# Exploring an antibody interface with a NIPSNAP domain protein

The target is a bacterial NIPSNAP domain-containing protein. Its binding site combines helices, neighbouring loops and a short piece of strand.

Target sequence: MNSEIWNPAPFMKPMGGDQALGGVYEMRTYTYEPGSIPELLKRWESSLPEREKHSPLAAGMFTEFGGLNRWMHIWPYKDLNHRAEIRERKIEGWPSGAPGRVSQENKIMVPASFSPMH

Starting antibody Fv: VH: QVQLQESGAELVRPGASVKLSCKASGYTSTHYPMNWVKQRPGQGLEWIGNIRPSDGKTNYNQKFKDKATLTVDKSSNTAYIQLSSPTSEDSAVYYCTRMYRGPYYWGQGTTLTVSA VL: DIQLTQSPALMSASPGEKVTMTCSASSSIYNVYWYQQKPRSSPKPWIYLVLRLASGVPARFSGSGSGTSYSLTISSMEAEDAATYYCQQDKNGRQTFGGGTKLELK

The predicted pose of the binder on its target:
């Protein structure tokens, strides 16, 4: 079976609010060992306010079924140069990770011209 | 929808302590500091300080360190500013403001008038 | 604390003119926020995180900058844009505001 259910992290706004946040978006997906996600979310909740002084979190979600122990988050940037500049910054309490990270996948995405995110 | 609702306008005599409030709604995180900002008539904006509800940590502008006391009630999502020994210099609009996921949200402002 | 200096303190522009105002920091910062304030009104969030428009802000506004030098630009002045604009920074959990730029319709 190839379906997954993703849940927004407790600290996320509902999806669909202020949506036009950047010209490009980076989706980062991490797989963790079983049992790691609750601690990860707790660490993120306390560290996210300082990180959001640099760029807002567009989405943060975790898996419950079909692909357990995964954490996905999406970041908006004006362009790839903007992404590079922000990612060079030293941010207190960031990165916010937990032990047991198994793998990571990153994708750069551009909103379609008809998307509310454009 | 994040909202900050401030208490109503106050008229006080010099020296009478005053406490203003700011109730937050629309989210439940206790990790975002609440900031207070002062604006005297015809003047610019001055940061007074902030308080983080999760642990009560405060930061104060040195100018206001002996004037303002910031507190928070986590259970009601309400932040407070208490002004000691008010003078005419304390007559201003007081705003609460909080960053949440990028932008700062602002209360409507509370006008404090200190009159002799 | 990091001081913000806004320039010019006062300026005017005719409808259709390009407007640029600056906010300079006494040391390097990561973020600038801009607010629009009209007489007898509270400040309105206008631009956040240097370059992002607050909800409802017309697309003719933009923000830019890095390090110690930041700008707010209006590509084509409209009468409703006449206001005082303040910049703000929030590095290290502490805020400071600029002294404001008053923009008048010419």

Numbering is sequential along each chain. Antibody residues are marked VH or VL, and unmarked residues belong to the target. All structures and changes in binding here come from computation, not experiment.

Initially, the VH loops reach target residues M12, K13, E45, S46, P49 and E52, while the VL loops cover K53 through P56, K78 and R89. Each candidate is compared with the parent sequence, the best design so far.

## VL L51F + VL N92S

What is the expected effect of this pair on binding? It likely improves, and the candidate becomes the parent sequence.

In CDR-L2, VL L51 rests against K78, whereas phenylalanine reaches both K78 and H82. A flat ring plausibly suits the lysine's hydrocarbon stem and the histidine. VL 92 in CDR-L3 makes no steady contact before or after, though neither substitution is tested alone.

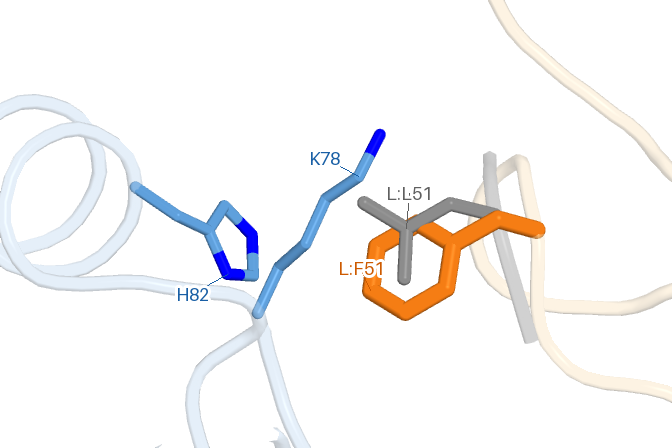
VL L51F beside K78 and H82, with the old side chain gray, the new one orange and target residues blue. Only one of the repeated predictions is pictured each time, with dashes for its possible hydrogen bonds; the discussion ignores those that don't recur across predictions.

## VH T28V

Tighter or looser after VH T28V? Neither, by prediction, so the parent sequence stays.

Valine replaces a hydroxyl with a methyl group, but neither residue at this CDR-H1 position steadily touches the target.

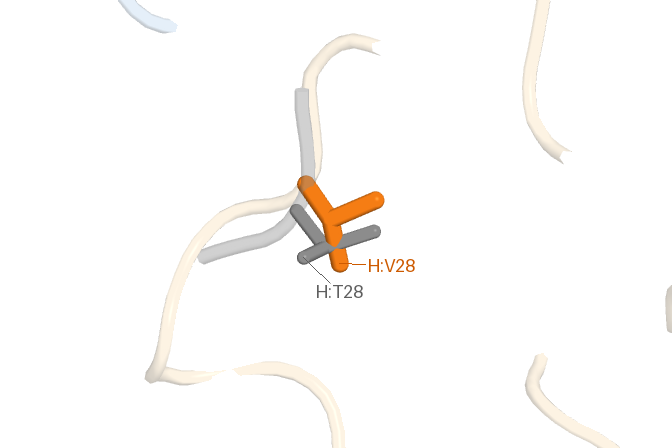
VH T28V, with no target residue close enough to draw.

## VH H31Y + VH R101G

Would you regret ordering this pair? Not really: predicted binding is about the same, and the parent sequence is retained.

Tyrosine at VH 31 in CDR-H1 lies against E45 and S46, as histidine does. In CDR-H3, removing the arginine costs contact with M12, a salt bridge to E52 and a hydrogen bond to the L57 backbone. The glycine's backbone bonds to E52 instead, and VH Y32 gains packing there, which may compensate.

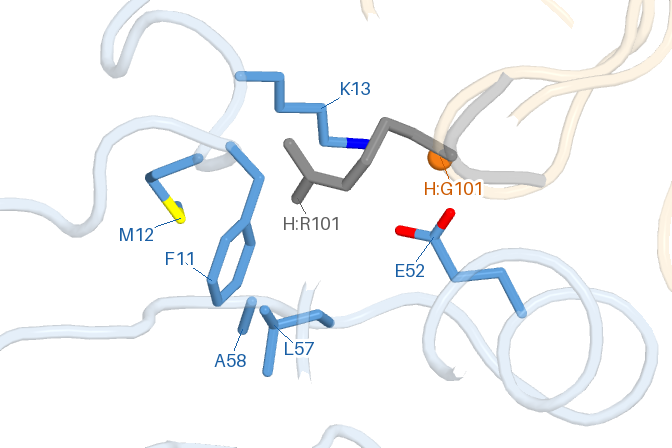
VH R101G with nearby target residues including M12, E52 and L57.

## VH Y32F + VL L49E

How should these substitutions affect binding? It is likely to be severely impaired, and both are dropped.

Phenylalanine in CDR-H1 keeps contact with P49 but lacks the hydroxyl that bonds to E52. In CDR-L2, VL L49 spans K53 through P56, while glutamate touches only K53 and S55. Burying a charge there may be costly, although the two effects cannot be separated.

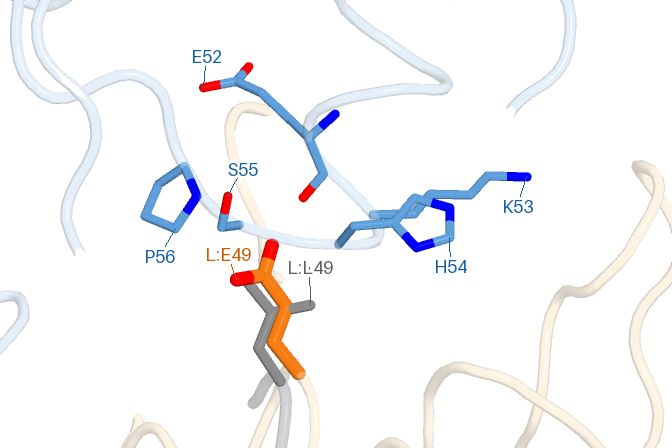
VL L49E against the target stretch from E52 to P56.

## VL N31S

Does VL N31S tighten or loosen binding? The prediction is tighter, and serine is carried forward.

Both residues at this CDR-L1 position hydrogen-bond to the K53 backbone, and elsewhere VH R101 loses its bond to L57. The smaller side chain may fit more easily, but the contacts do not explain the gain.

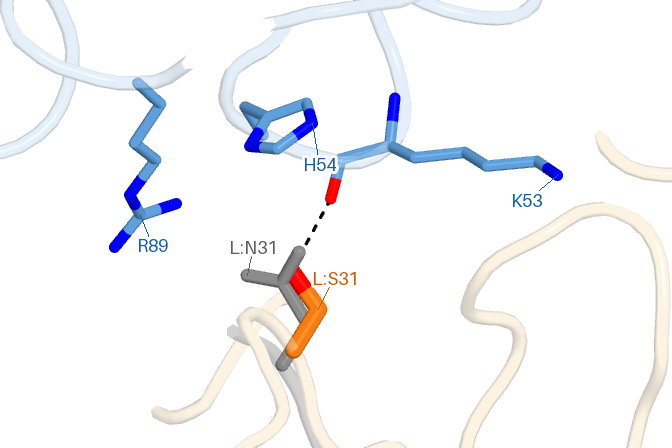
VL N31S near K53, H54 and R89.

## VH H31L + VL Y33D

Is this an order you would regret? Probably: computed binding worsens, so the parent sequence stands.

Leucine preserves the packing on E45 and S46. Aspartate in CDR-L1 gives up the tyrosine's glancing contact with K53, and VL S31 loses its bond to that residue's backbone. New contacts, including a salt bridge from VL D90 to K53, apparently fail to offset the pair's cost.

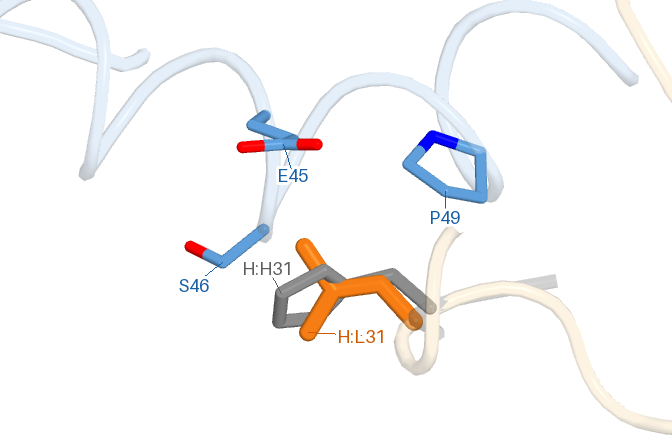
VH H31L beside E45, S46 and P49.

## VL R52W

What should we expect from VL R52W? Binding is likely comparable, and arginine stays.

In CDR-L2, arginine touches P56 and bonds to the backbones of L21 and P76. Tryptophan loses the P76 bond but spreads over A20, L21, P56, Y77 and H82. Broader packing seems to trade evenly against polar bonding, amid other small rearrangements.

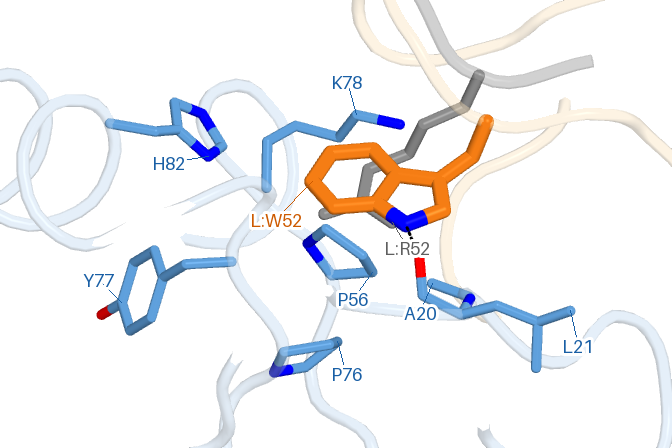
VL R52W among target residues including L21, P56, P76, Y77 and H82.

## VH Y100R + VL G93K

Tighter or looser with these two positive charges? Tighter, as modelled, and both enter the parent sequence.

In CDR-H3, VH Y100 only grazes F11 through P14, while arginine hydrogen-bonds to the M12 and P14 backbones. Its long reach and multiple donors suit exposed carbonyls. VL S55 also gains a bond to D18. The lysine in CDR-L3 has no steady partner, so the contacts point toward arginine without isolating its contribution.

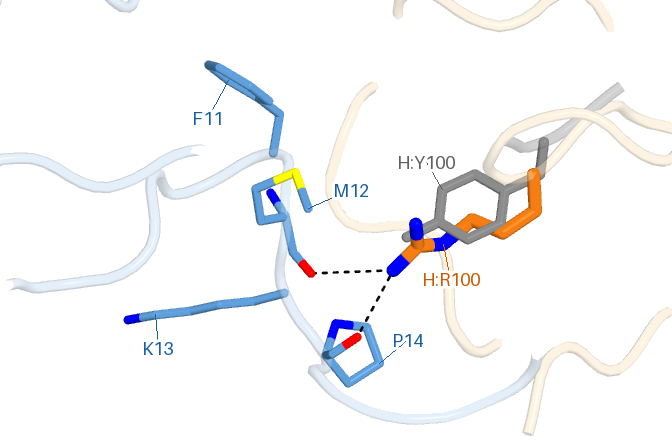
VH Y100R alongside F11, M12, K13 and P14.

## VH Y105V

Would ordering VH Y105V be cause for regret? Not really; expected binding hardly changes, and the parent sequence is kept.

This CDR-H3 tyrosine merely brushes D18, and valine makes no lasting contact. The ring appears to contribute little at the interface.

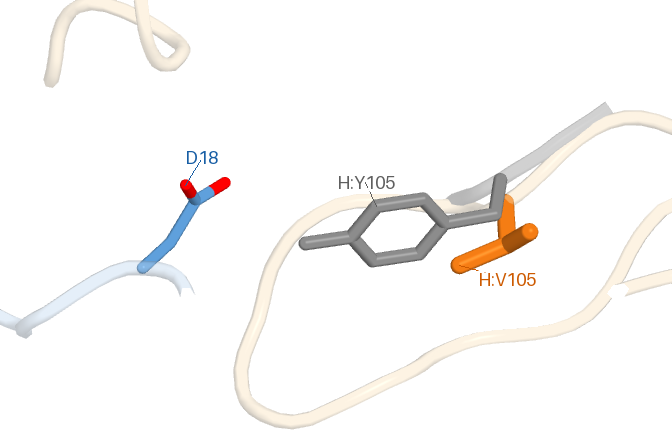
VH Y105V near D18.

## VL Y30G

How is binding expected to respond to VL Y30G? It likely stays level, so glycine is not adopted.

The CDR-L1 tyrosine lies against H54 and R89. Glycine loses that packing, but its backbone bonds to R89, and VL D90 forms a salt bridge with K53. These polar gains may balance the missing ring.

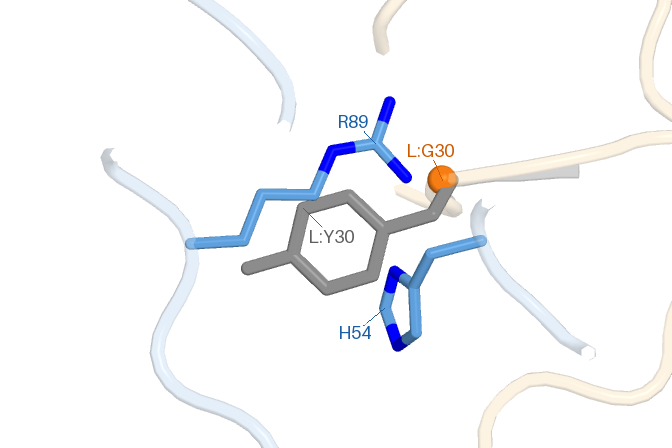
VL Y30G beside H54 and R89.

## VH Y32I

Is binding tighter or looser with VH Y32I? Neither is predicted, and tyrosine remains.

Isoleucine holds on to P49 but loses both packing and hydrogen bonding with E52. VH R101 picks up E52 through a salt bridge while giving up its bond to M12. The tyrosine hydroxyl therefore looks replaceable, perhaps because another residue can engage the glutamate.

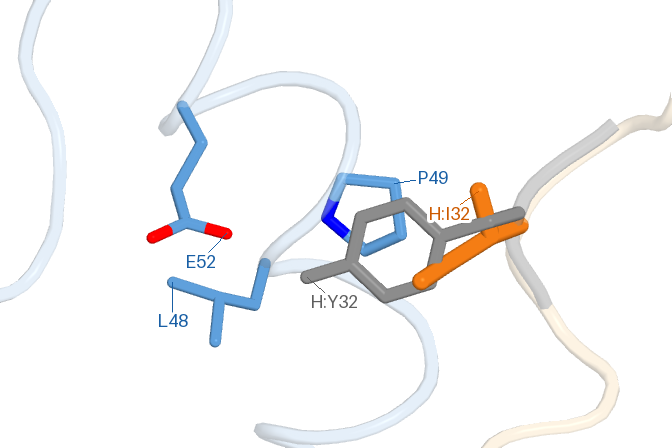
VH Y32I near L48, P49 and E52.

## VH R101N + VL D90A

Would you be sorry to have ordered this candidate? Not particularly: modelled binding is similar, and the parent sequence holds.

VH R101 now bonds to the backbones of M12, P14 and G16, whereas asparagine engages E52, P56 and L57. Alanine in CDR-L3 gives up most of the contact VL D90 has with K53. Meanwhile VH R100 gains a salt bridge to E52, suggesting that contacts are redistributed with little net effect.

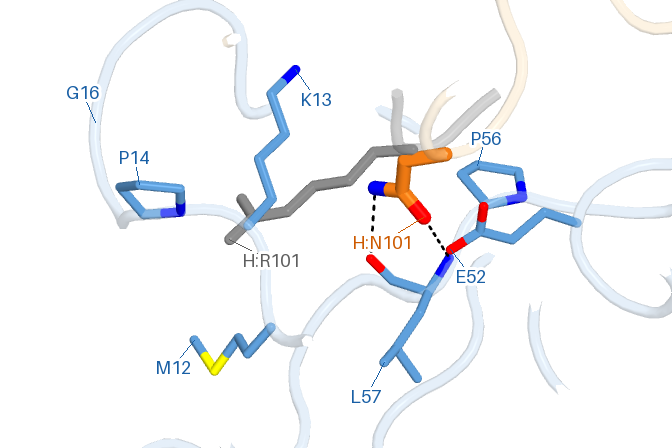
VH R101N among target residues including M12, P14, G16, E52, P56 and L57.

## VH Y104D + VL F51W

What is the outlook for this pair? Binding is likely impaired, and the candidate is set aside.

Aspartate in CDR-H3 removes a faint contact with K53. Tryptophan at VL 51 keeps K78 but loses H82. The antibody also shifts on the target, VH M99 leaves E52 and K53, and VH Y32 loses its bond to E52. Either the bulkier ring or the new charge could be responsible.

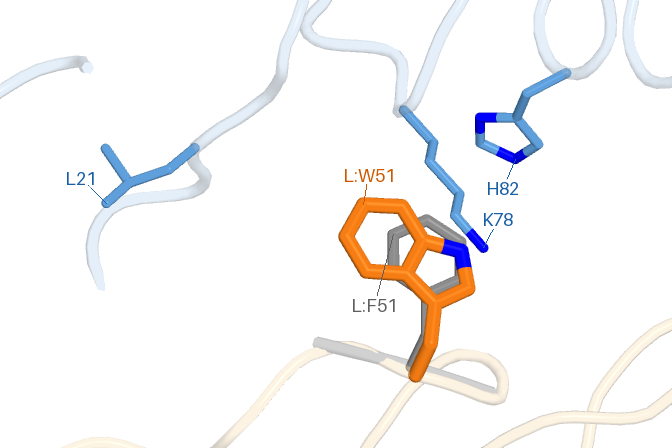
VL F51W beside L21, K78 and H82.

## VH Y32F + VH G102L

Do these substitutions tighten or loosen the complex? It is predicted to be much looser, so neither is kept.

Phenylalanine again loses E52. Leucine replaces a CDR-H3 glycine and reaches P56, while VH R100, VH R101 and VL R52 lose backbone bonds to P14, M12 and P76, respectively. Added bulk may distort the loop. Since VH Y32I is tolerated, the missing hydroxyl alone is an unlikely explanation, though phenylalanine could carry its own penalty.

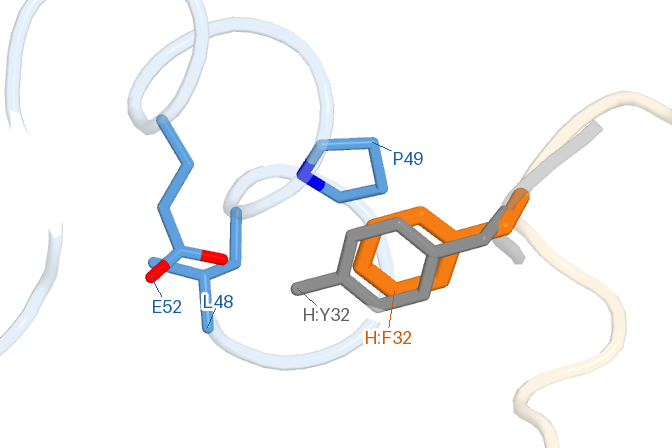
VH Y32F near L48, P49 and E52.

## VL L49Y

Might you regret ordering VL L49Y? Probably, since predicted binding weakens, and leucine stays.

Tyrosine keeps contact with K53 through P56 and adds packing on E52 and a bond to its backbone, while VH R101 loses packing on M12. The contacts do not readily explain the decline. Together with the glutamate candidate, it suggests a preference for a moderately sized, nonpolar side chain.

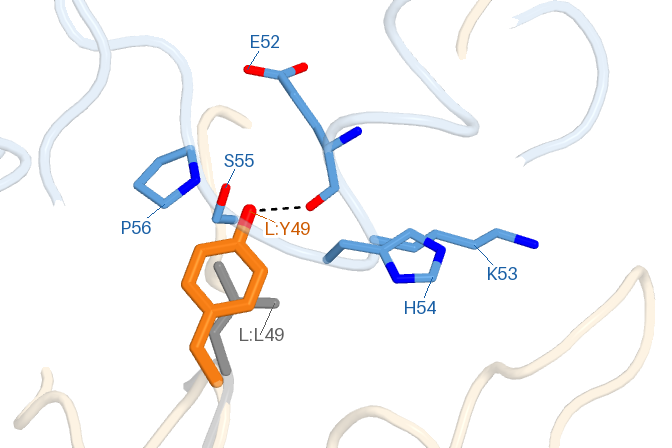
VL L49Y against the target stretch from E52 to P56.

## What this target wants from a binder

The best design carries VH Y100R + VL N31S + VL L51F + VL N92S + VL G93K. It is predicted to bind far better than the starting antibody, with a confidently modelled interface.

Final sequence: VH: QVQLQESGAELVRPGASVKLSCKASGYTSTHYPMNWVKQRPGQGLEWIGNIRPSDGKTNYNQKFKDKATLTVDKSSNTAYIQLSSPTSEDSAVYYCTRMRRGPYYWGQGTTLTVSA VL: DIQLTQSPALMSASPGEKVTMTCSASSSIYSVYWYQQKPRSSPKPWIYLVFRLASGVPARFSGSGSGTSYSLTISSMEAEDAATYYCQQDKSKRQTFGGGTKLELK

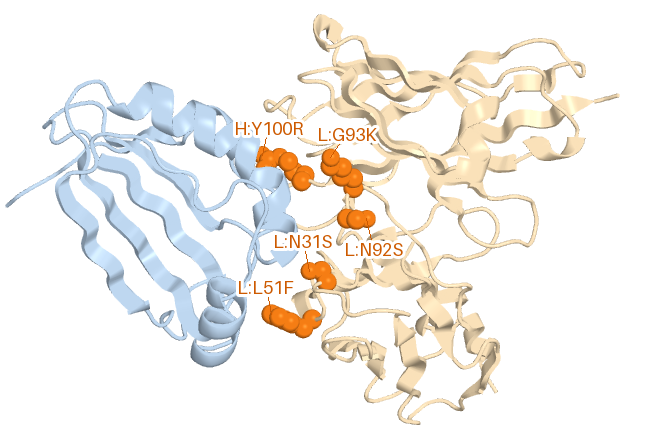
The final complex, with the target pale blue, the binder pale orange and side chains that differ from the start as orange spheres.

On the light chain, the predictions favor leucine at VL 49 over K53 through P56, and a small hydrogen-bonding serine at VL 31 beside the K53 backbone. They also support phenylalanine at VL 51 against K78 and H82, though only through paired substitutions. VL 52 accepts either arginine's hydrogen bonds or tryptophan's packing.

On the heavy chain, the favored design directs arginines at VH 100 and VH 101 toward the backbone from M12 to G16, although VH 101 tolerates alternatives in paired candidates. VH H31 covers E45 and S46, VH M99 lies on E52 and K53, and either tyrosine or isoleucine at VH 32 can cover P49. The substitutions at VH 28, VH 105 and VL 30 make little difference.

The predictions argue against tyrosine at VL 49 and against the combinations that put acidic residues at VL 33, VL 49 or VH 104, even with K53 nearby. Pairs containing VH Y32F, VH G102L or VL F51W also fare poorly, with individual blame unresolved. Overall, they favor well-fitted packing and hydrogen bonds to the target's backbone over simply adding bulk or contacts.